Designing a nanobody against mosquito acylphosphatase

A protein surface where a strand runs beside a helix poses a mixed chemical problem. The strand's exposed backbone needs hydrogen-bond partners, nonpolar side chains need cover from water, and nearby charges need compatible neighbors. Such was the site addressed here, on acylphosphatase from mosquitoes (Culicidae), with a nanobody (VHH) as the binder. All structures and outcomes below were computed by a prediction model, not measured, and real binding may differ.

Target sequence: MGVQDVQDHVPVQCDFEIFGQVQGCGFTKHCRDNCIALGIKGWVKNSKQGTIMGKMQGAKADVNKMVEWLSKTGSPGCKIDKAEFTNWGTLSRFAFTDFAIRF

Starting nanobody: QVQLVESGGGSVQAGGSLRLSCAASGSNFIAPIMGWFRQAPGKEREGVAALNDPGGKTYYANSVKGRFTVSLDNAKNTVYLQMNSLKPEDTALYYCAASSRYSSREGPFEGFDYWGQGTQVTVSA

The two are predicted to dock like this:
Amino acid sequence: MGVQDVQDHVPVQCDFEIFGQVQGCGFTKHCRDNCIALGIKGWVKNSKQGTIMGKMQGAKADVNKMVEWLSKTGSPGCKIDKAEFTNWGTLSRFAFTDFAIRF
Amino acid sequence: QVQLVESGGGSVQAGGSLRLSCAASGSNFIAPIMGWFRQAPGKEREGVAALNDPGGKTYYANSVKGRFTVSLDNAKNTVYLQMNSLKPEDTALYYCAASSRYSSREGPFEGFDYWGQGTQVTVSA
Repeated sequence: MGVQDVQDHVPVQCDFEIFGQVQGCGFTKHCRDNCIALGIKGWVKNSKQGTIMGKMQGAKADVNKMVEWLSKTGSPGCKIDKAEFTNWGTLSRFAFTDFAIRF
Repeated sequence: QVQLVESGGGSVQAGGSLRLSCAASGSNFIAPIMGWFRQAPGKEREGVAALNDPGGKTYYANSVKGRFTVSLDNAKNTVYLQMNSLKPEDTALYYCAASSRYSSREGPFEGFDYWGQGTQVTVSA
């Protein structure tokens, strides 16, 4: 196993906020289901400003897959105008044990 | 506390090649976007190449497309700029830069908030 394979499993985190016509289309449910399938911990919610926002913690390769999904695809019927990802860092331990929708 | 350290600059004849390196350091820091800028004497600093790690996309100034390649070594948190077919007009102080955030709507050379001290590249005719 090469050094690159080990780095794909490095735990990382970031925060996200998704802008557009993104509420009312199942975005939080699809986000949660995708994160659970990838072993990503954290949370997602519908914000009062009409965005989708949350935090992801997981293996770097898997978090990057969610960045792509959150930026380009989203749930069926949504329209993503922009996605922002902040507070990037590596982790020594996860702060969450699951991935949950917050209200 | 993010520190960017460039290396690999120098003098080369036109048509030659150089490889620049930039190591990024900082406890727990990772940058979603890293890139290279340059500034020739008497000119404004310009974006040269950028790499969006989460999206896997690279961006280049028109003047360097096909000649320069940006790449990232995630294990070393190091970005590289391979410069081939160098021209005298490539002579400049080259800066490594990093962004603390990624946005799907900003241009590839916007939002950089960490900068190295620069490394000189000189291309003689």

Numbering runs sequentially along each chain and follows no antibody scheme. Target residues are always labeled as such, and all others belong to the nanobody, whose binding loops are CDR1, CDR2 and CDR3. Each variant was made from, and compared with, the best design so far, called the parent sequence.

Glycine in place of Ala31 in CDR1 was predicted to weaken binding greatly. Alanine had no stable contact with the target, yet the variant could not be placed on the target with confidence. Glycine frees the backbone, so it may have loosened the loop.

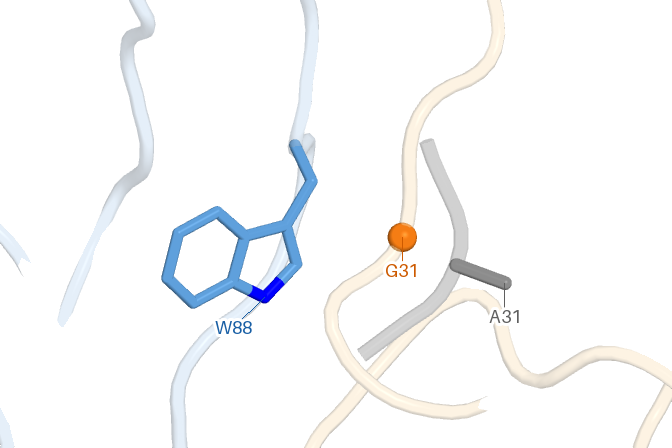
Glycine in place of Ala31 near target Trp88, with the old side chain gray, the new one orange and target residues blue. Dashes in these pictures mark polar contacts in a single prediction; only those that persist from model to model count as bonds in the text.

With aspartate in place of Ser100 in CDR3, the nanobody was predicted to bind more weakly. Serine only grazed target Thr86, Asn87 and Trp88, and aspartate merely added a brush with target Phe85. A charge partly screened from water, with no positive partner, was a plausible cost.

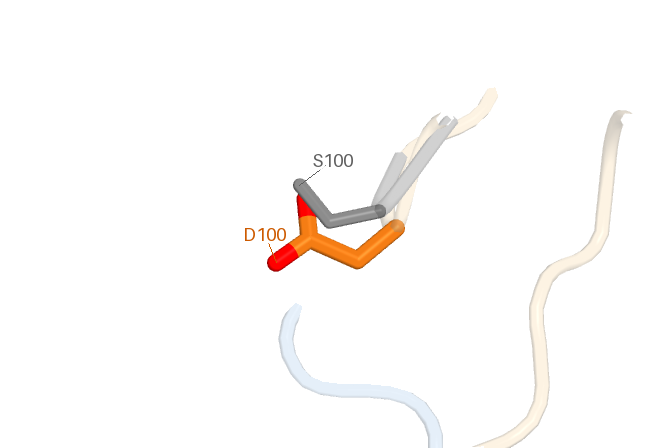
Aspartate in place of Ser100, with no target residue near enough to show.

Tyrosine in place of Asp53 in CDR2 left predicted binding about the same. A salt bridge to target Lys60 gave way to packing against that lysine, apparently an even exchange, and aspartate stayed.

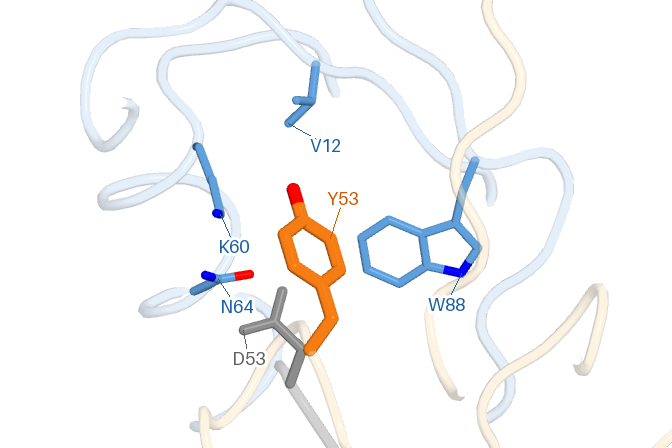
Tyrosine in place of Asp53, with target Val12, Lys60, Asn64 and Trp88.

Valine in place of Pro54 in CDR2 was predicted to strengthen binding. Proline had rested against target Val67 and Trp88, whereas valine lay against Asn64 and Val67, both on a target helix. Its branched side chain or freer backbone may have fitted that helix better. Val54 entered the parent sequence.

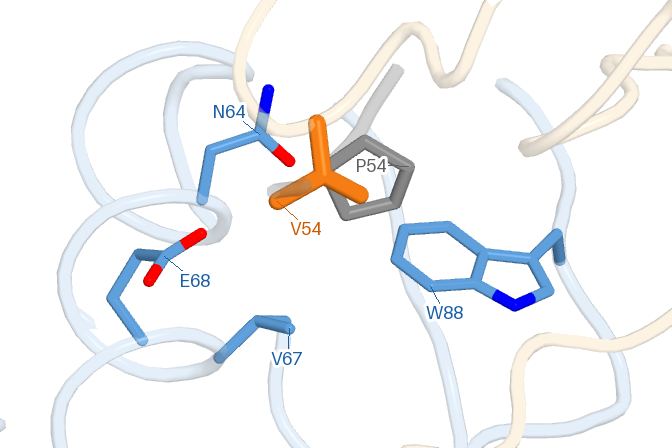
Valine in place of Pro54, with target Asn64, Val67, Glu68 and Trp88.

Alanine in place of Tyr102 in CDR3 was predicted to diminish binding sharply. Alanine kept both the backbone hydrogen bond and some packing with target Phe85, but no longer reached target Val67. The ring had spanned strand and helix, covering nonpolar surface that a methyl group probably could not.

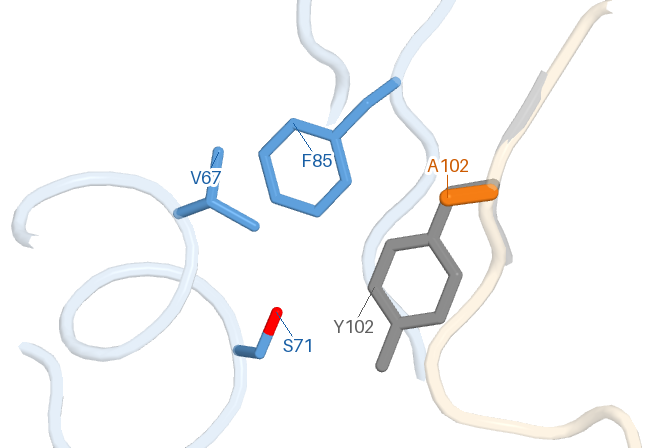
Alanine in place of Tyr102, with target Val67, Ser71 and Phe85.

The variant with threonine in place of Ser100 was predicted to bind much more weakly. Both residues skimmed the target from Phe85 to Trp88, so the contacts did not explain the loss. As with aspartate, a side chain larger than serine may have disturbed the loop.

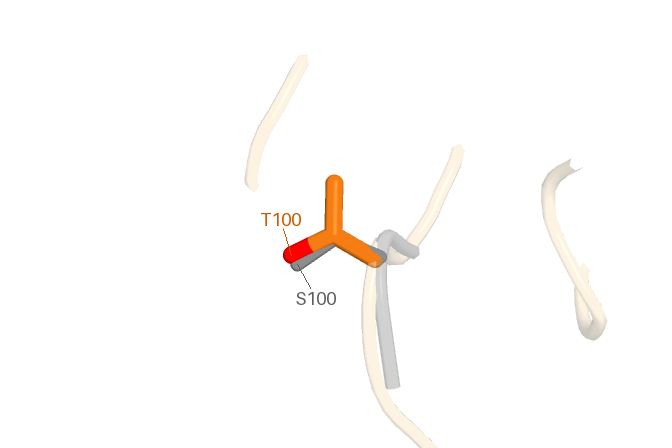
Threonine in place of Ser100, with no target residue close enough to draw.

Threonine in place of both Ser100 and Ser104, with valine in place of Gly107, was predicted to weaken binding. Within CDR3 little changed: Thr100 still skimmed the surface, Thr104 kept the hydrogen bonds to the backbone of target Ala83, and position 107 remained without a lasting contact. Elsewhere, Val54 parted from target Asn64, and framework Asn74 from target Gln7 and Lys60. The penalty was smaller than for Thr100 alone, a reminder that substitutions must be judged in context.

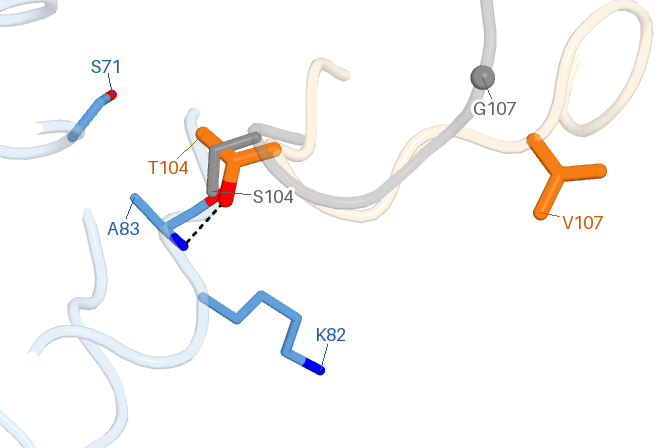
Threonine in place of Ser104 and valine in place of Gly107, with target Ser71, Lys82 and Ala83.

Leucine in place of Pro32 in CDR1 was predicted to diminish binding greatly. Either residue lay against target Trp88. Ile30 traded target Val12 for target Lys60, and Ser100 gained a backbone hydrogen bond to target Trp88. These shifts offered no clear cause, although proline's rigidity may have mattered in this parent sequence.

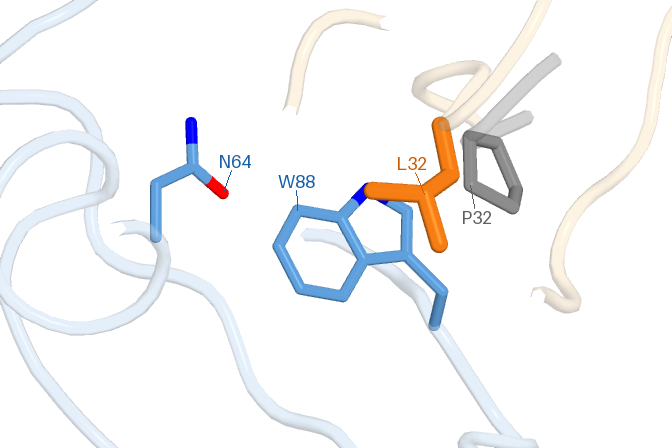
Leucine in place of Pro32, with target Asn64 and Trp88.

A variant combining leucine in place of Asn28, valine in place of Ser103 and tryptophan in place of Ser104 was predicted to bind far more weakly. Asn28 had hydrogen-bonded to target Thr90 and Ser104 to target Ala83, while Ser103 lightly touched the target strand. No reliable arrangement of the new complex emerged. Replacing small hydrogen-bonding groups with nonpolar bulk was a likely cause, but no single substitution could be blamed.

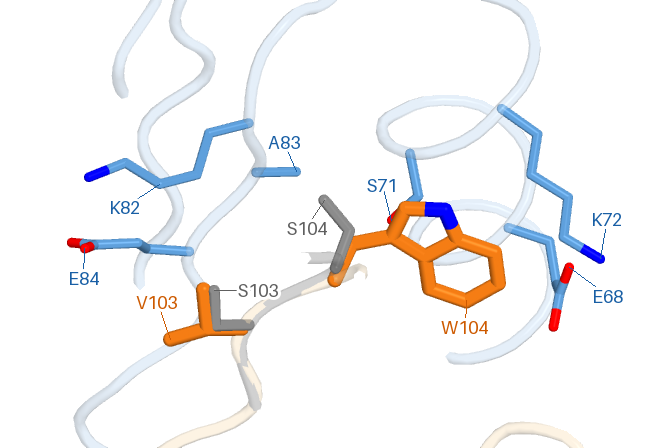
Tryptophan in place of Ser104 and valine in place of Ser103, with target residues including Lys82, Ala83 and Glu84.

Asparagine in place of Tyr102 was predicted to weaken binding. Like alanine, it preserved the backbone hydrogen bond and packing with target Phe85 but lost target Val67. Both results suggested that backbone pairing could not make up for a missing ring.

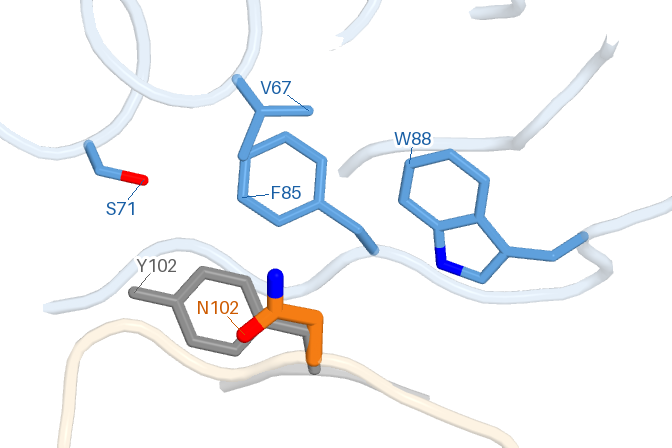
Asparagine in place of Tyr102, with target Val67, Ser71, Phe85 and Trp88.

With asparagine in place of Arg101 in CDR3, the nanobody was predicted to bind much more weakly. Packing against target Thr86 survived, but Arg105 lost its packing with target Asp81, and Lys57 came near the like charge of target Lys72. Arginine may have helped position the binder as a whole, since its own contact did not explain the result.

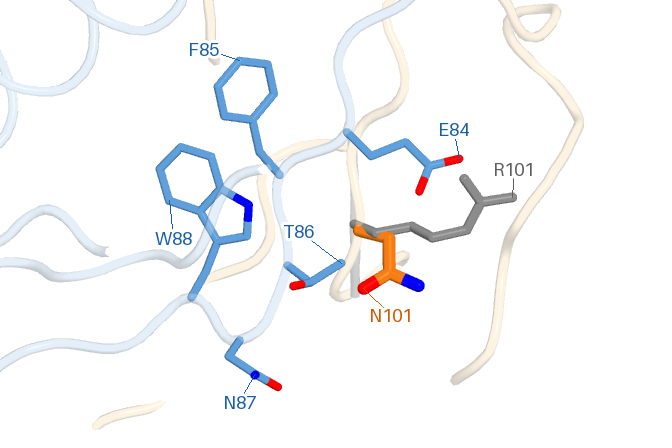
Asparagine in place of Arg101, with target Glu84 through Trp88.

Alanine in place of Val54, arginine in place of Gly55 and tryptophan in place of Tyr102 were together predicted to boost binding. Ala54 touched target Trp88 instead of target Asn64 and Val67. Where glycine had hardly reached target Glu68, Arg55 formed a salt bridge with it, though close to the positive target Lys72. Trp102 kept tyrosine's contacts and added target Ser71, while Arg105 lost its packing with target Asp81. The charge pair and the larger ring were both plausible contributors, but neither was tested alone. All three substitutions were carried forward.

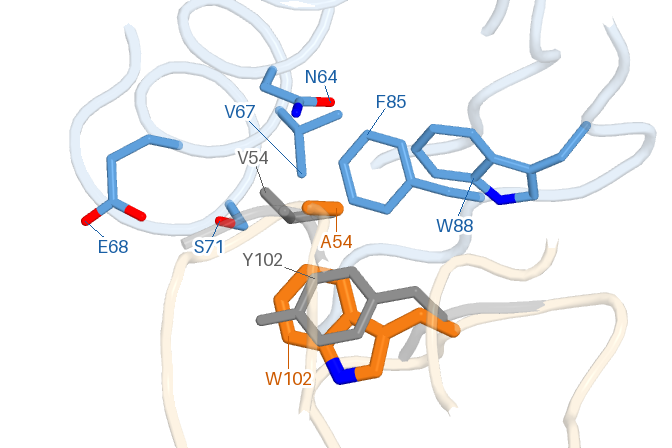
Tryptophan in place of Tyr102 and alanine in place of Val54, with target residues including Val67, Ser71, Phe85 and Trp88.

Tyrosine in place of Asp53, tried on this new parent sequence, made no appreciable difference to predicted binding. The salt bridge was replaced by packing against target Val12, Lys60 and Trp88 and a backbone hydrogen bond to target Asn64. The binder shifted, giving Ile30 and Ala54 new backbone hydrogen bonds but separating Asn74 from target Gln7 and Lys60. Gains and losses seemed to cancel, and Asp53 was retained.

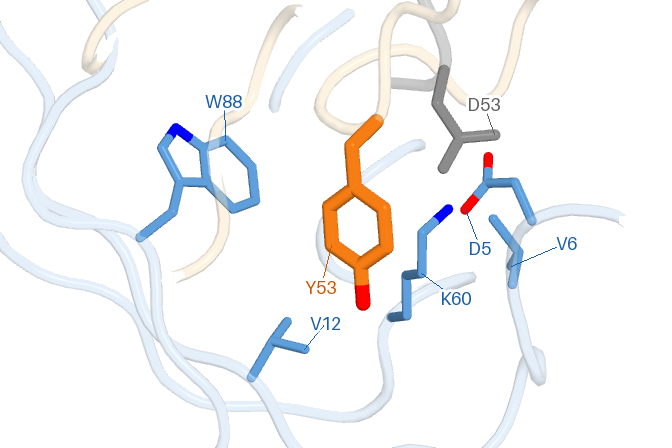
Tyrosine in place of Asp53, with target Asp5, Val6, Val12, Lys60 and Trp88.

Leucine in place of Pro32, also revisited, was predicted to strengthen binding. Position 32 still met target Trp88, but Asn28 and Ile30 gained contacts with target Thr90, while Ala54 lost target Trp88 and Trp102 lost target Val67. The same substitution had been strongly unfavorable before positions 54, 55 and 102 changed, so those changes perhaps let CDR1 settle differently. Leu32 joined the parent sequence.

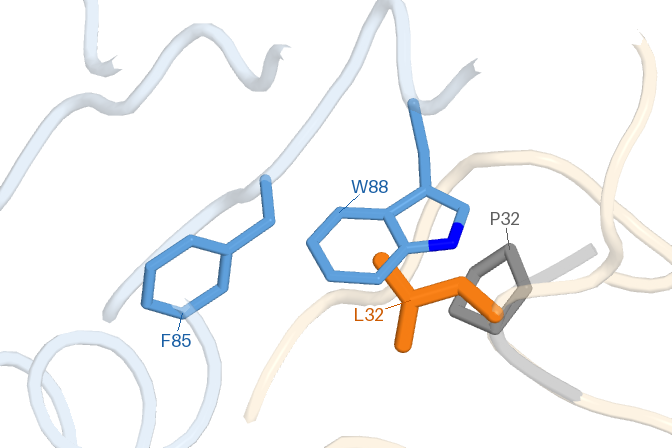
Leucine in place of Pro32, with target Phe85 and Trp88.

Leucine in place of Ile30 in CDR1 left predicted binding essentially unchanged. Leucine kept target Trp88 and Gly89 but gave up target Val12 and Thr90, and Asn28 lost its hydrogen bonds to that threonine. New contacts, of Leu32 with target Phe85 and of Asp53 with target Lys60 and Asn64, may have compensated. The substitution was not kept.

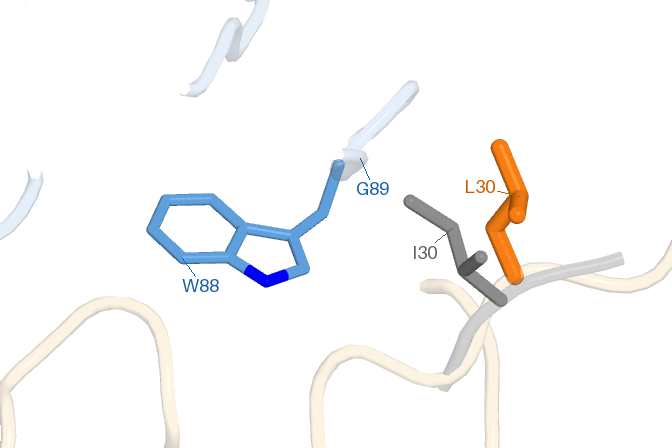
Leucine in place of Ile30, with target Trp88 and Gly89 and the old binder overlaid on the new pose.

Valine in place of Ser103 in CDR3 was predicted to diminish binding. Valine packed against target Lys82 and Glu84, which serine had only brushed, and Trp102 regained target Val67. However, Asn28, Ile30 and Arg55 each lost some packing. Covering charged residues with a nonpolar group probably offered too little in return.

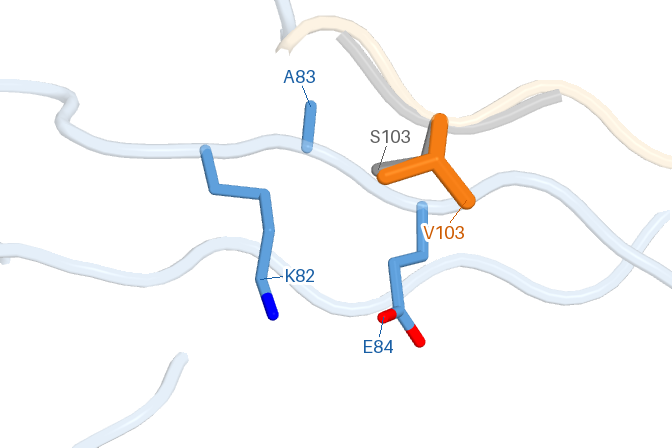
Valine in place of Ser103, with target Lys82, Ala83 and Glu84.

The variant with glutamate in place of Ile30 was predicted to bind more tightly. Glutamate gave up target Val12 and Trp88 but stayed against target Gly89 and Thr90, hydrogen-bonding to both the backbone and the side chain of the threonine as Asn28 lost its own bonds there. Leu32 and Asp53 gained the same contacts as in the Leu30 variant, which had brought no benefit, so glutamate's hydrogen bonds were the likelier source of the gain. Glu30 was carried forward.

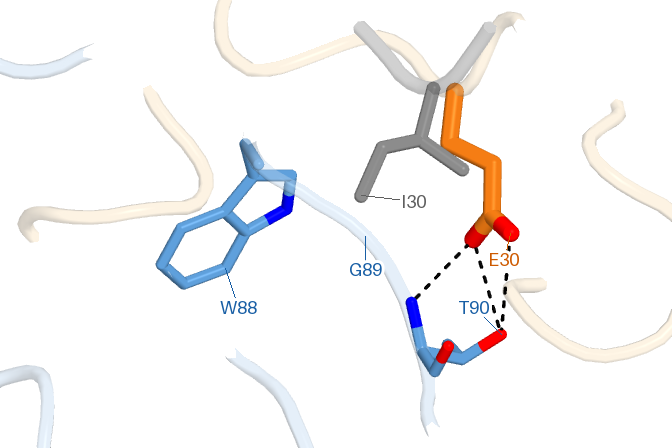
Glutamate in place of Ile30, with target Trp88, Gly89 and Thr90 and the old binder overlaid on the new pose.

Arginine in place of Ala54 was predicted to weaken binding severely. In this parent sequence, alanine lay against target Val67 and Trp88 and made a backbone hydrogen bond to target Asn64. Arginine packed against all three but lacked that bond. Glu30 also lost its hydrogen bonds to target Thr90, pairing with target Lys60 instead. A long, charged side chain in this largely nonpolar spot probably forced the interface to rearrange.

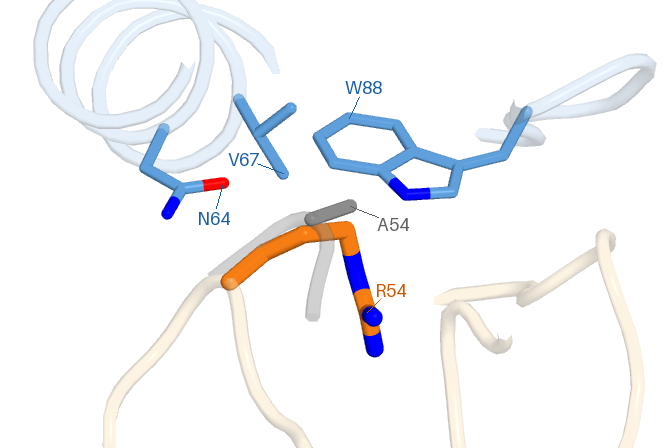
Arginine in place of Ala54, with target Asn64, Val67 and Trp88.

Leucine in place of Glu30, lysine in place of Leu32 and arginine in place of Lys57 were together predicted to diminish binding greatly. Leu30 reached target Val12 but could not reproduce glutamate's hydrogen bonds. Lys32 lost target Phe85 and hydrogen-bonded to target Asn64, bringing a charge against target Trp88. In CDR2, where Lys57 had grazed target Glu68, Arg57 approached the like-charged target Lys72, and Asp53 lost several contacts. Any of these changes could have contributed, and the parent sequence stood.

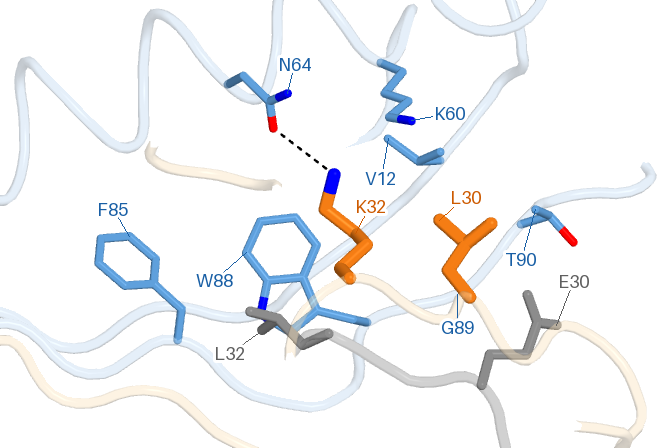
Leucine in place of Glu30 and lysine in place of Leu32, with target residues including Val12, Asn64, Phe85, Trp88 and Thr90.

The best design overall differed from the start by Glu30, Leu32, Ala54, Arg55 and Trp102. It was predicted to bind much more tightly than the starting nanobody, and its interface was modeled with confidence.

Final sequence: QVQLVESGGGSVQAGGSLRLSCAASGSNFEALIMGWFRQAPGKEREGVAALNDARGKTYYANSVKGRFTVSLDNAKNTVYLQMNSLKPEDTALYYCAASSRWSSREGPFEGFDYWGQGTQVTVSA

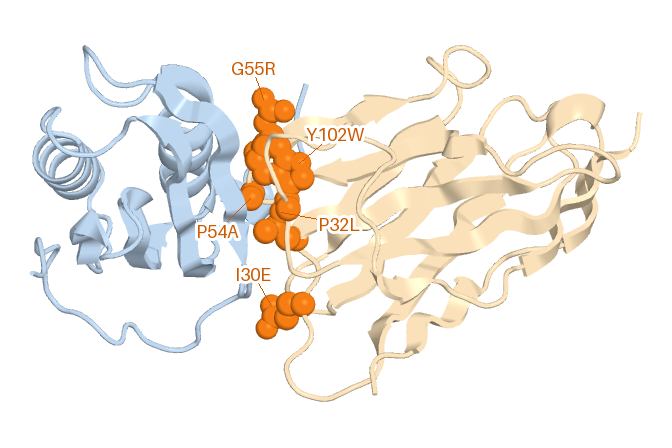
The whole final complex, with the target pale blue, the binder pale orange and side chains that differ from the start as orange spheres.

Along the target strand, the predictions favored backbone pairing by CDR3, from position 102 to target Phe85 and from Ser104 to target Ala83, supported by a large aromatic residue at 102 and arginine at 101. Along the helix, they favored a compact nonpolar residue at 54, near target Val67, between Asp53 paired with target Lys60 and Arg55 paired with target Glu68. Tyrosine served equally at 53, and Arg55 was introduced only in combination. In CDR1, they favored glutamate at 30 to hydrogen-bond with target Thr90, and leucine at 32 against target Phe85 and Trp88, though only once positions 54, 55 and 102 had changed.

The predictions argued against glycine at 31, larger residues in place of the serines at 100 and 103, asparagine at 101, a small side chain at 102 and arginine at 54. Several of these positions scarcely met the target, so a residue with few contacts should not be assumed free to change.